# A nanobody against a winged helix DNA-binding protein

The starting design is a 112-residue nanobody set against a winged helix DNA-binding domain-containing protein from Lachnospiraceae. Every structure and outcome here comes from computation, and nothing has been measured. Numbering runs sequentially along each chain, with no antibody scheme applied.

Target: MEIHSIPEAFQTKLRLAILSSLLTGKKSFRELKEITSSTDGNLGAQIKKLDELGYVEIEKAFVNNKPQTTCDITAFGREQFKEYVEMLEKLLKPKN

Starting design: EVQLVESGGGLVQAGGSLRLSCVASGITLSGNMLAWYRQPPGNERDWVATIQDGQTYYADSVKGRFTVSRDNAKNTLYLQMNSLEPEDTATYYCWDNKNKIWGQGTLVTVSS

Predicted structure:
Amino acid sequence: MEIHSIPEAFQTKLRLAILSSLLTGKKSFRELKEITSSTDGNLGAQIKKLDELGYVEIEKAFVNNKPQTTCDITAFGREQFKEYVEMLEKLLKPKN
Amino acid sequence: EVQLVESGGGLVQAGGSLRLSCVASGITLSGNMLAWYRQPPGNERDWVATIQDGQTYYADSVKGRFTVSRDNAKNTLYLQMNSLEPEDTATYYCWDNKNKIWGQGTLVTVSS
Repeated sequence: MEIHSIPEAFQTKLRLAILSSLLTGKKSFRELKEITSSTDGNLGAQIKKLDELGYVEIEKAFVNNKPQTTCDITAFGREQFKEYVEMLEKLLKPKN
Repeated sequence: EVQLVESGGGLVQAGGSLRLSCVASGITLSGNMLAWYRQPPGNERDWVATIQDGQTYYADSVKGRFTVSRDNAKNTLYLQMNSLEPEDTATYYCWDNKNKIWGQGTLVTVSS
């Protein structure tokens, strides 16, 4: 992964925040909204885009008879995040 | 009917090669994020390779040995597997992310 060819999934502050918070486990829409300080519409749109790119999966269920959306990072998404971190680590180690 | 059908699996000796195919019917694969996964006996399904927007991605365990490709005219996804190892033994599944559909799987057995 090169700095000039970062995948679309990592190109916004909000997408990075969503993906990084999912590294520790699946989270509800409410949890993600609190973590990212985003609006319902913007958060929903970004989660949908990440799902289309194959980075996250979405589960809709009922908890205490209320609908709840949860989001989890995919194995592909996790490996791409690892590659993104490795690319950044390379930038911290200047060539000699 | 919408389905993905894998083929090309079988028994092969270590160091050998196989080419898997995944043919779609009832849907068009062109432009979709497509992936291969594998499920080793008694284990969870692991990600193997992805093709999206002309780019290919591979799990570390298969880099340099496996190549994913697609033929849009034949509505088919391929996985070329070279330098096979016993650890590659698994049922291989194709995945279409847009339509959220799995294939039925094809068994690959690599003997020492």

The binder covers two neighbouring patches. On one target helix, its framework Trp47 lies against Ala75, Phe76 and Glu79, while Thr50 and Tyr57 of CDR2 also meet Phe76, with Tyr57 reaching Gln80. Binder Lys63 forms a salt bridge with target Glu83, and binder Asp60 pairs with target Lys82 but sits near the like charge of Glu79.

At the end of another helix, CDR3 Asn97 hydrogen-bonds to the backbone of target Asp51 and Glu52, and CDR3 Lys100 pairs with Asp51. Met33 of CDR1 spans the patches, touching target Gly54 and Phe76.

All replacements are in the binder. Each variant is built on and compared with the template, the best design so far, which is initially the starting design.

Variant 1. With Y57E and N97P in place, the binder is predicted to underperform the template by a wide margin. It cannot be placed reliably, so its new contacts are unknown. Glutamate puts a charge where Tyr57 met target Phe76 and Gln80, and proline has no side-chain group to continue Asn97's hydrogen bonds. Either could be responsible.

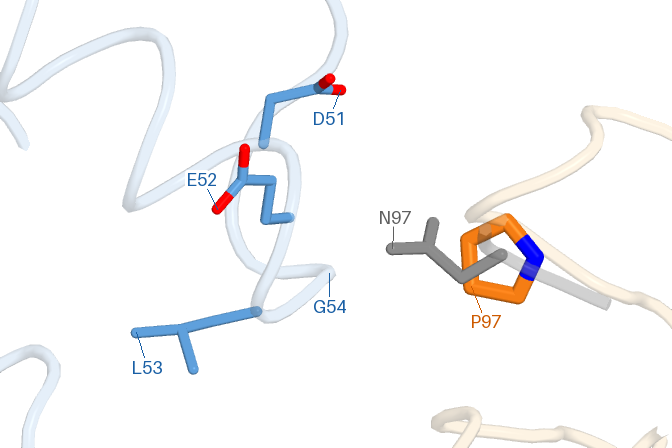
N97P, laid onto the earlier design's pose, beside target Asp51, Glu52, Leu53 and Gly54, with the old side chain gray, the new one orange and target residues blue. Here and below, any dashes link polar atoms that lie close in one sampled model; the text goes by what most predictions agree on, which may be fewer bonds.

Variant 2. Where M33W and Y57L are made, predicted affinity falls sharply. No dependable binding arrangement emerges. Tryptophan may be too bulky for Met33's place against target Gly54 and Phe76, while leucine shortens the side chain at 57, but the effects cannot be separated here.

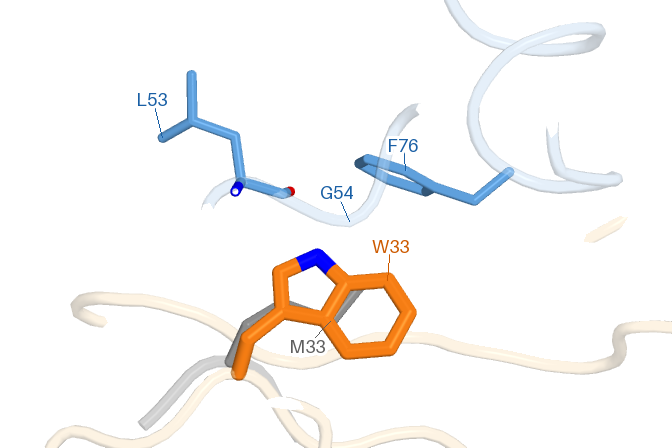
M33W with target Leu53, Gly54 and Phe76.

Variant 3. Per the model, binding after Q52R and N97R moves downward. Binder Gln52 only grazed target Leu53, whereas Arg52 hydrogen-bonds to its backbone. Arg97 keeps a backbone bond to Asp51, trades that to Glu52 for one to Val56, forms a salt bridge with Asp51 and touches Gly54. Binder Lys63 also gains a salt bridge to Glu79. These added contacts do not explain the decline.

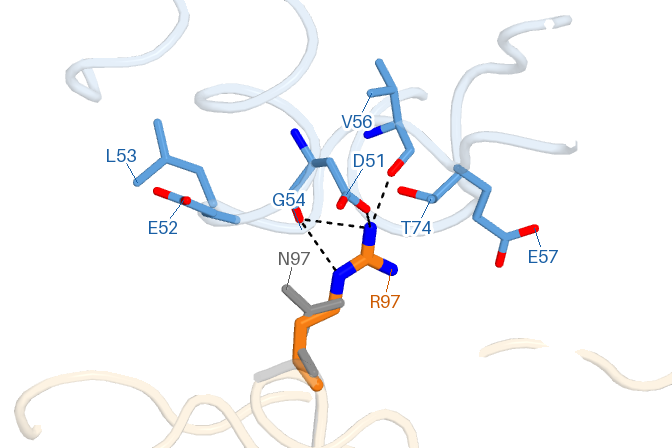
N97R among target Asp51, Glu52, Leu53, Gly54, Val56, Glu57 and Thr74.

Variant 4. N97L in CDR3 is predicted to disfavor binding strongly. The binder's position becomes uncertain from this replacement alone. Leucine is close to asparagine in size but has no amide, which suggests that the hydrogen bonds to the backbone of target Asp51 and Glu52 help anchor the complex.

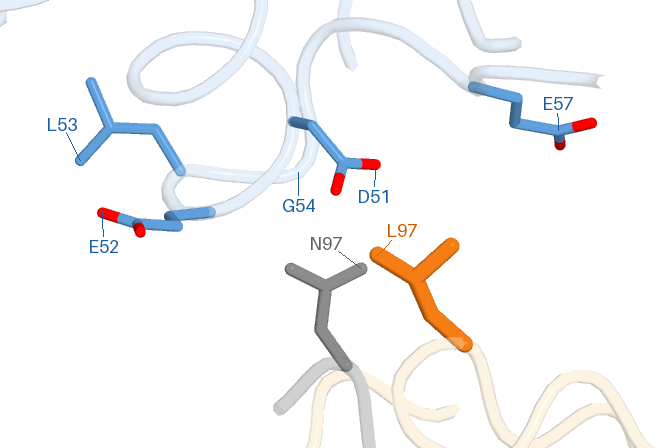
N97L near target Asp51, Glu52, Leu53, Gly54 and Glu57.

Variant 5. Carrying T50S and N97M, the binder does far worse than the template in prediction. Its placement is again unreliable. Serine lacks the methyl group of Thr50, which rests against target Phe76, and methionine lacks Asn97's amide. The change at 97 might suffice, given variant 4, so little is learned about serine.

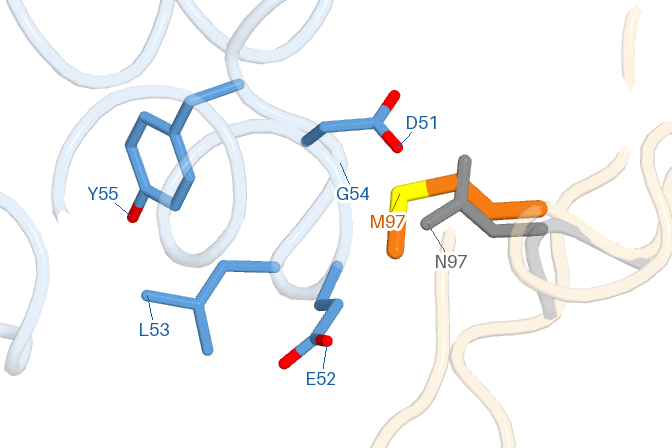
N97M, laid onto the earlier design's pose, with target Asp51, Glu52, Leu53, Gly54 and Tyr55.

Variant 6. With T50F and N97H, computed affinity drops steeply. The model settles on no trustworthy complex. Phenylalanine may crowd target Phe76, and histidine, although able to hydrogen-bond, may not reproduce asparagine's geometry at the target backbone. Neither is tested alone.

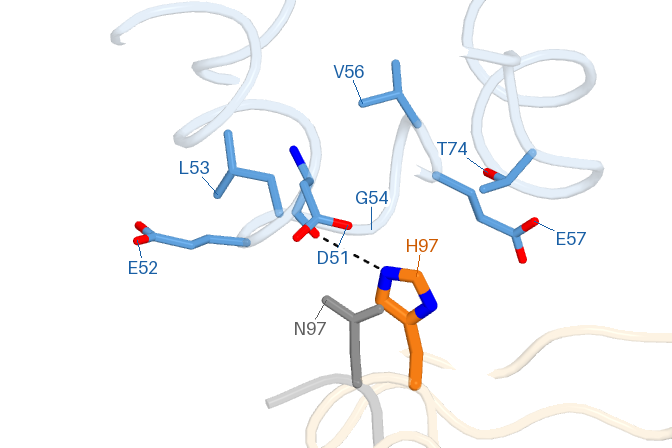
N97H among target Asp51, Glu52, Leu53, Gly54, Val56, Glu57 and Thr74.

Variant 7. After T50L, modelled binding moves down. Leu50 touches target Phe76 just as threonine did, but binder Met33 loses its contact with that ring. The larger side chain probably disturbs the fit around Phe76, so added hydrophobic bulk is not automatically useful.

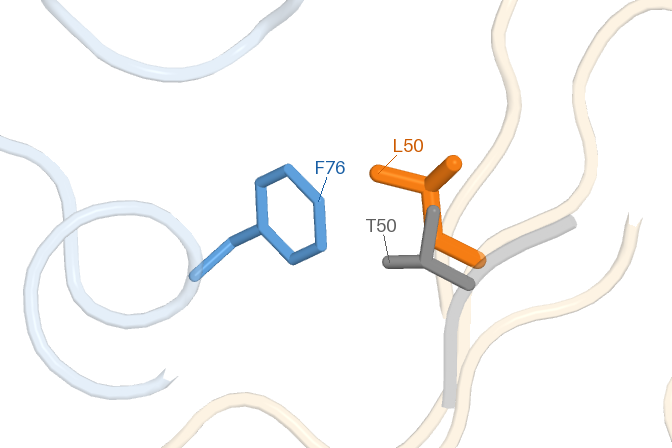
T50L beside target Phe76.

Variant 8. M33V and Y58L together favor predicted binding. Val33 gives up methionine's contacts with target Gly54 and Phe76 and rests against Leu53, a good chemical match for a short, branched hydrophobic side chain. Position 58 in CDR2 has no consistent target contact before or after. The visible change is at 33, though this pair cannot assign credit. Both replacements enter the template.

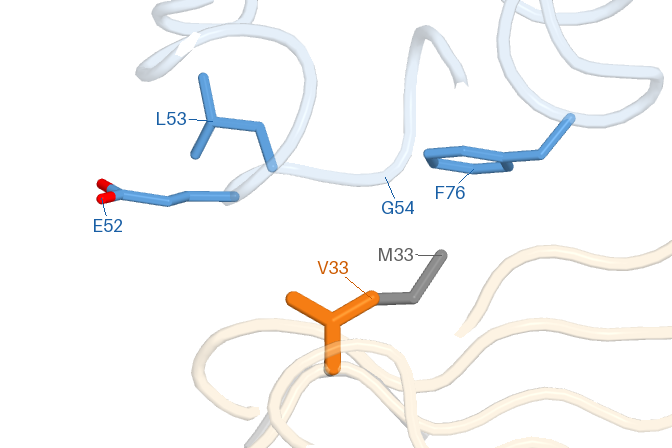
M33V with target Glu52, Leu53, Gly54 and Phe76.

Variant 9. With Q52L in place, the binder is predicted to outperform the template. In that template, Gln52 of CDR2 hydrogen-bonds to the backbone of target Leu53. Leucine forfeits this bond and lies against Tyr55 and Phe76. Covering nonpolar surface appears to be worth more here than the polar contact. Q52L is carried forward.

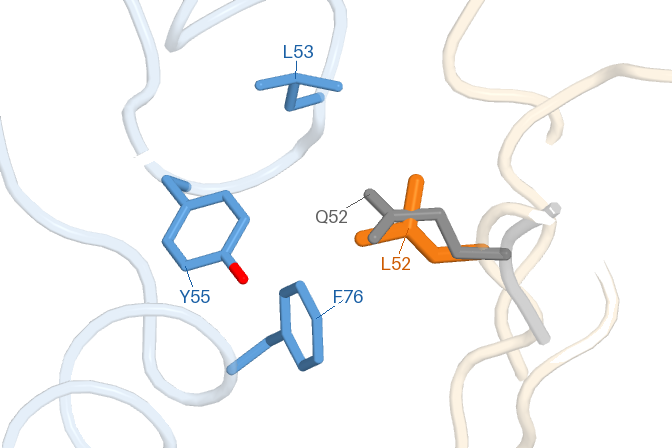
Q52L with target Leu53, Tyr55 and Phe76.

Variant 10. Where D53N and Y57L are made, predicted affinity climbs. Binder Asp53 sat near target Glu8, and the neutral asparagine, which only brushes Glu8 and Leu53, plausibly relieves that repulsion. Leu57 keeps tyrosine's contact with Phe76 but not with Gln80. Binder Leu52 shifts from Phe76 to Leu53, while binder Asp60 loses its salt bridge to Lys82 and comes near Glu83 and Glu86. Despite those less favorable charges, the pair becomes part of the template. Since Y57L also appears in variant 2, suspicion there leans toward Trp33, although the backgrounds differ.

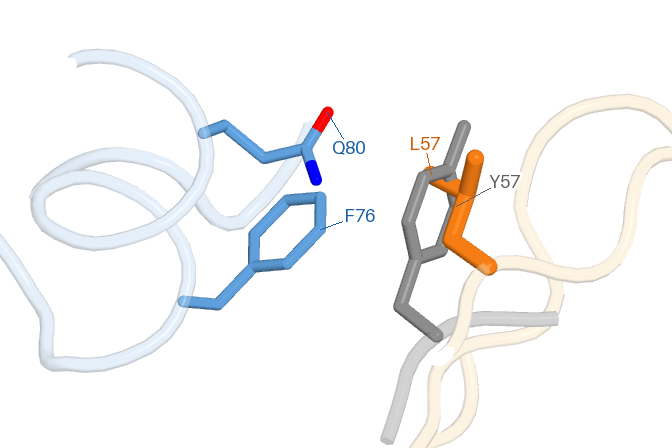
Y57L beside target Phe76 and Gln80.

Variant 11. Following L52Q and T56L, computed binding shifts downward. Gln52 recovers its hydrogen bond to the backbone of target Leu53 in place of leucine's nonpolar contact. Position 56 in CDR2 has no lasting contact as either residue. The result agrees with the preference for leucine in variant 9, though T56L may contribute.

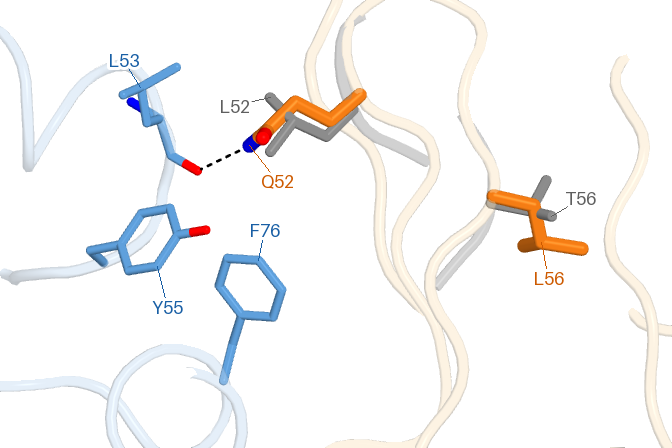
L52Q and T56L with target Leu53, Tyr55 and Phe76.

Variant 12. V33M in CDR1 heavily disfavors binding in the model. With Val33's contact to target Leu53 exchanged for a longer side chain, the binder cannot be docked with any certainty. This isolates valine as important in the present template. Methionine was accommodated at the start, so the later replacements may have made the interface depend on a compact residue here.

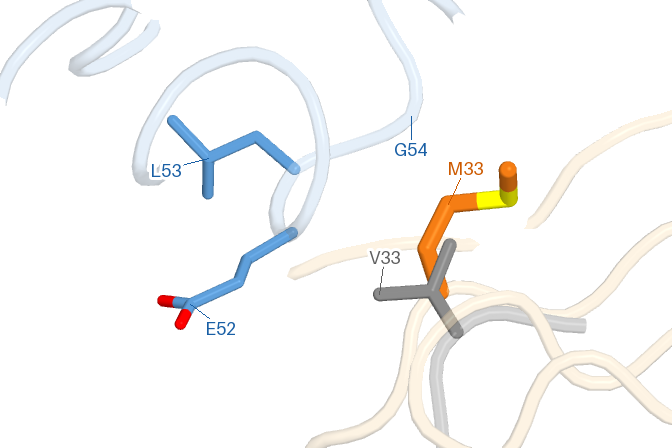
V33M near target Glu52, Leu53 and Gly54.

Variant 13. With L52F and L57Y, the binder falls short of the template in prediction. Phe52 touches target Leu53 as leucine did. Tyr57 keeps Phe76 and regains Gln80, and binder Asp60 recovers its salt bridge to Lys82. The contacts do not account for the loss; one or both aromatic rings may simply fit less well.

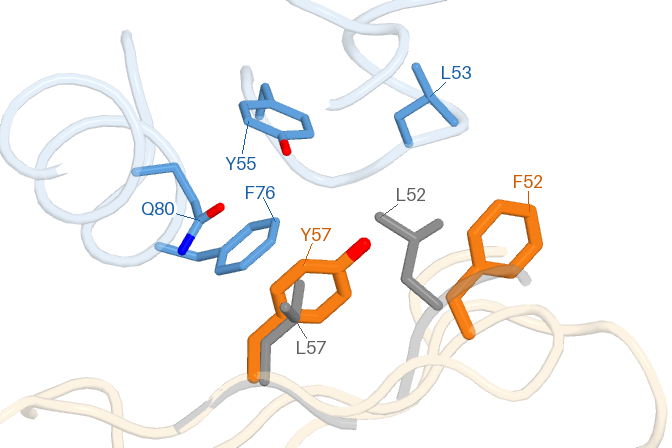
L57Y and L52F with target Leu53, Tyr55, Phe76 and Gln80.

Variant 14. Once K100Q is made, expected affinity falls a long way. The binder has no well-defined position. Glutamine is polar but uncharged and cannot maintain Lys100's salt bridge to target Asp51, so this charge pair is probably another anchor.

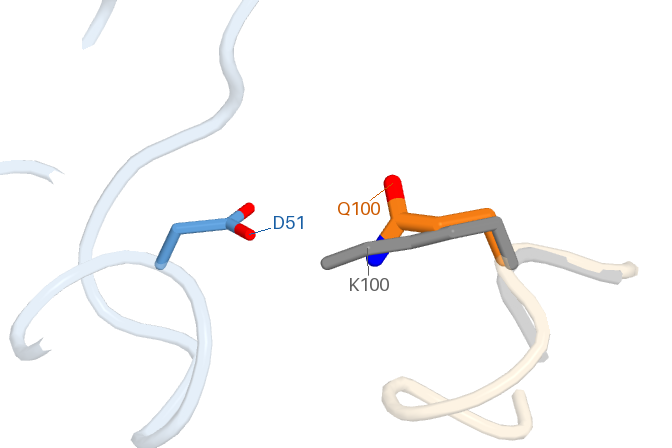
K100Q, laid onto the earlier design's pose, beside target Asp51.

Variant 15. Per the model, binding after N97R moves far downward. Arginine had a defined set of contacts alongside Q52R in variant 3, but alone in this template it yields no credible complex. It can donate hydrogen bonds and complement target Asp51, so its failure suggests that asparagine's short reach matters as well as its polarity.

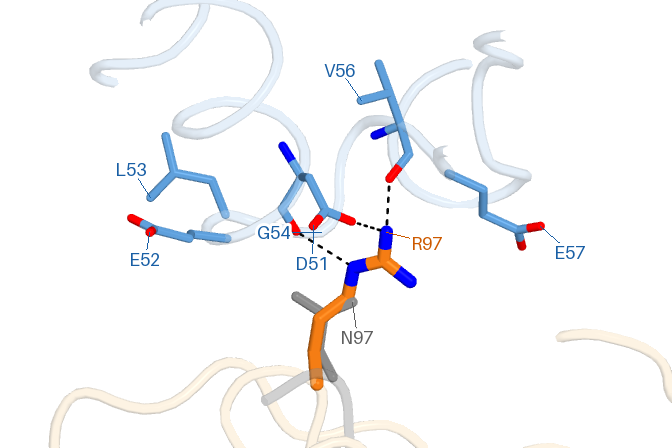
N97R among target Asp51, Glu52, Leu53, Gly54, Val56 and Glu57.

Variant 16. T50K and L58P in CDR2 are computed to disfavor binding severely. The arrangement of the complex is left unresolved. Lysine brings length and charge to Thr50's place against target Phe76. Proline replaces a leucine that now just skims Glu83, and could distort the binder's backbone. Either might explain the result.

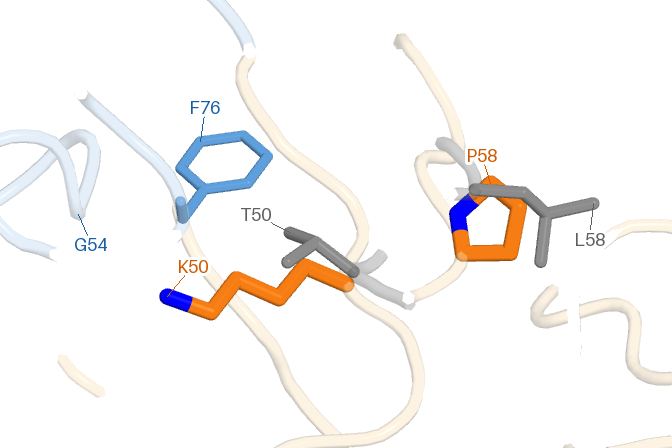
T50K and L58P with target Gly54 and Phe76.

Variant 17. With L57P in place, the binder roughly matches the template in prediction. Pro57 retains the contact with target Phe76, and binder Leu52 regains its own. A compact nonpolar residue seems sufficient at 57. With no clear gain, the template keeps leucine.

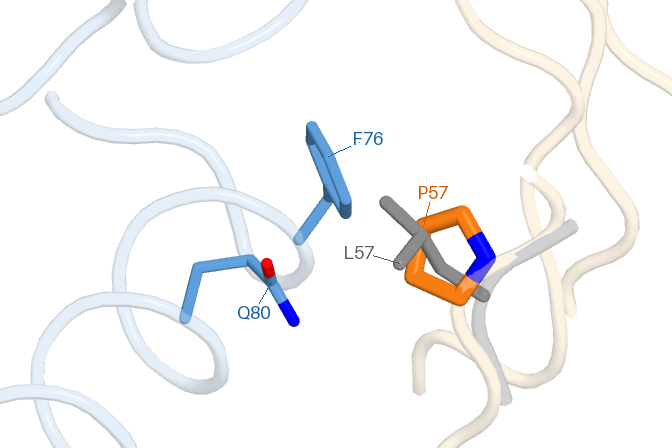
L57P beside target Phe76 and Gln80.

Variant 18. Where L57N and N97D are made, modelled affinity declines steeply. No reliable placement is found. Asn57 puts a polar group where leucine met target Phe76. Asp97 has asparagine's shape but lacks its hydrogen-bond donor and brings negative charge toward Asp51 and Glu52. Both are plausible liabilities, and neither is isolated.

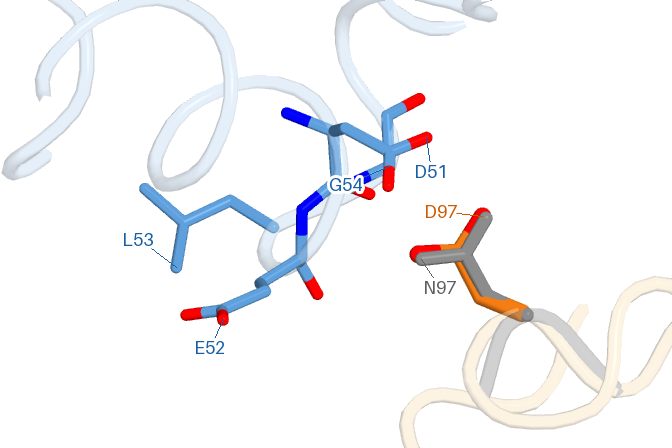
N97D, laid onto the earlier design's pose, with target Asp51, Glu52, Leu53 and Gly54.

The best design overall is variant 10, which carries M33V, Q52L, D53N, Y57L and Y58L. It is predicted to bind far better than the starting design, and its interface is modelled with confidence.

Final design: EVQLVESGGGLVQAGGSLRLSCVASGITLSGNVLAWYRQPPGNERDWVATILNGQTLLADSVKGRFTVSRDNAKNTLYLQMNSLEPEDTATYYCWDNKNKIWGQGTLVTVSS

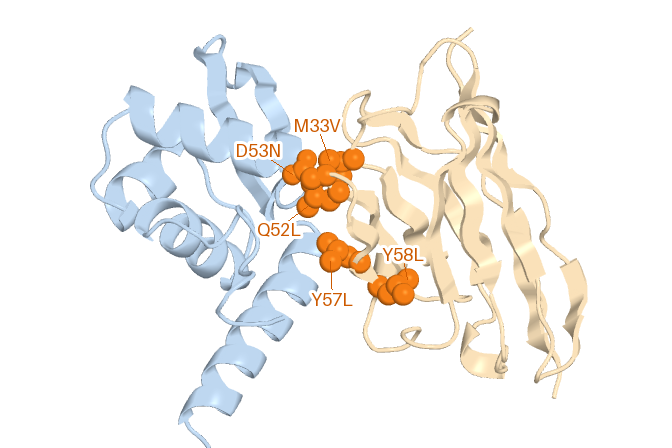
The whole final complex, with the target pale blue, the binder pale orange and side chains that differ from the start as orange spheres.

The predictions favor a binder that holds the helix end at target Asp51 and Glu52 with precise polar contacts: a short amide at binder position 97 for the backbone, and a positive charge at 100 for Asp51. Every variant that alters either position fares worse.

Around target Leu53 and Phe76, they favor modest, mostly nonpolar side chains: Val33 and Leu52 against Leu53, and Thr50 with leucine or proline at 57 against Phe76. Framework Trp47 and the salt bridge from Lys63 to target Glu83 persist, though neither is tested. Neutral Asn53 near target Glu8 is favored only as part of a pair, and binder Asp60 remains close to acidic residues despite a backbone hydrogen bond to Glu79.

The modelled results argue against longer side chains at 33, 50 and 97, against trading Leu52 for a polar residue, and against removing the charge at 100. They also warn against judging a design by its added contacts, since variants 3 and 13 gain salt bridges and still lose ground.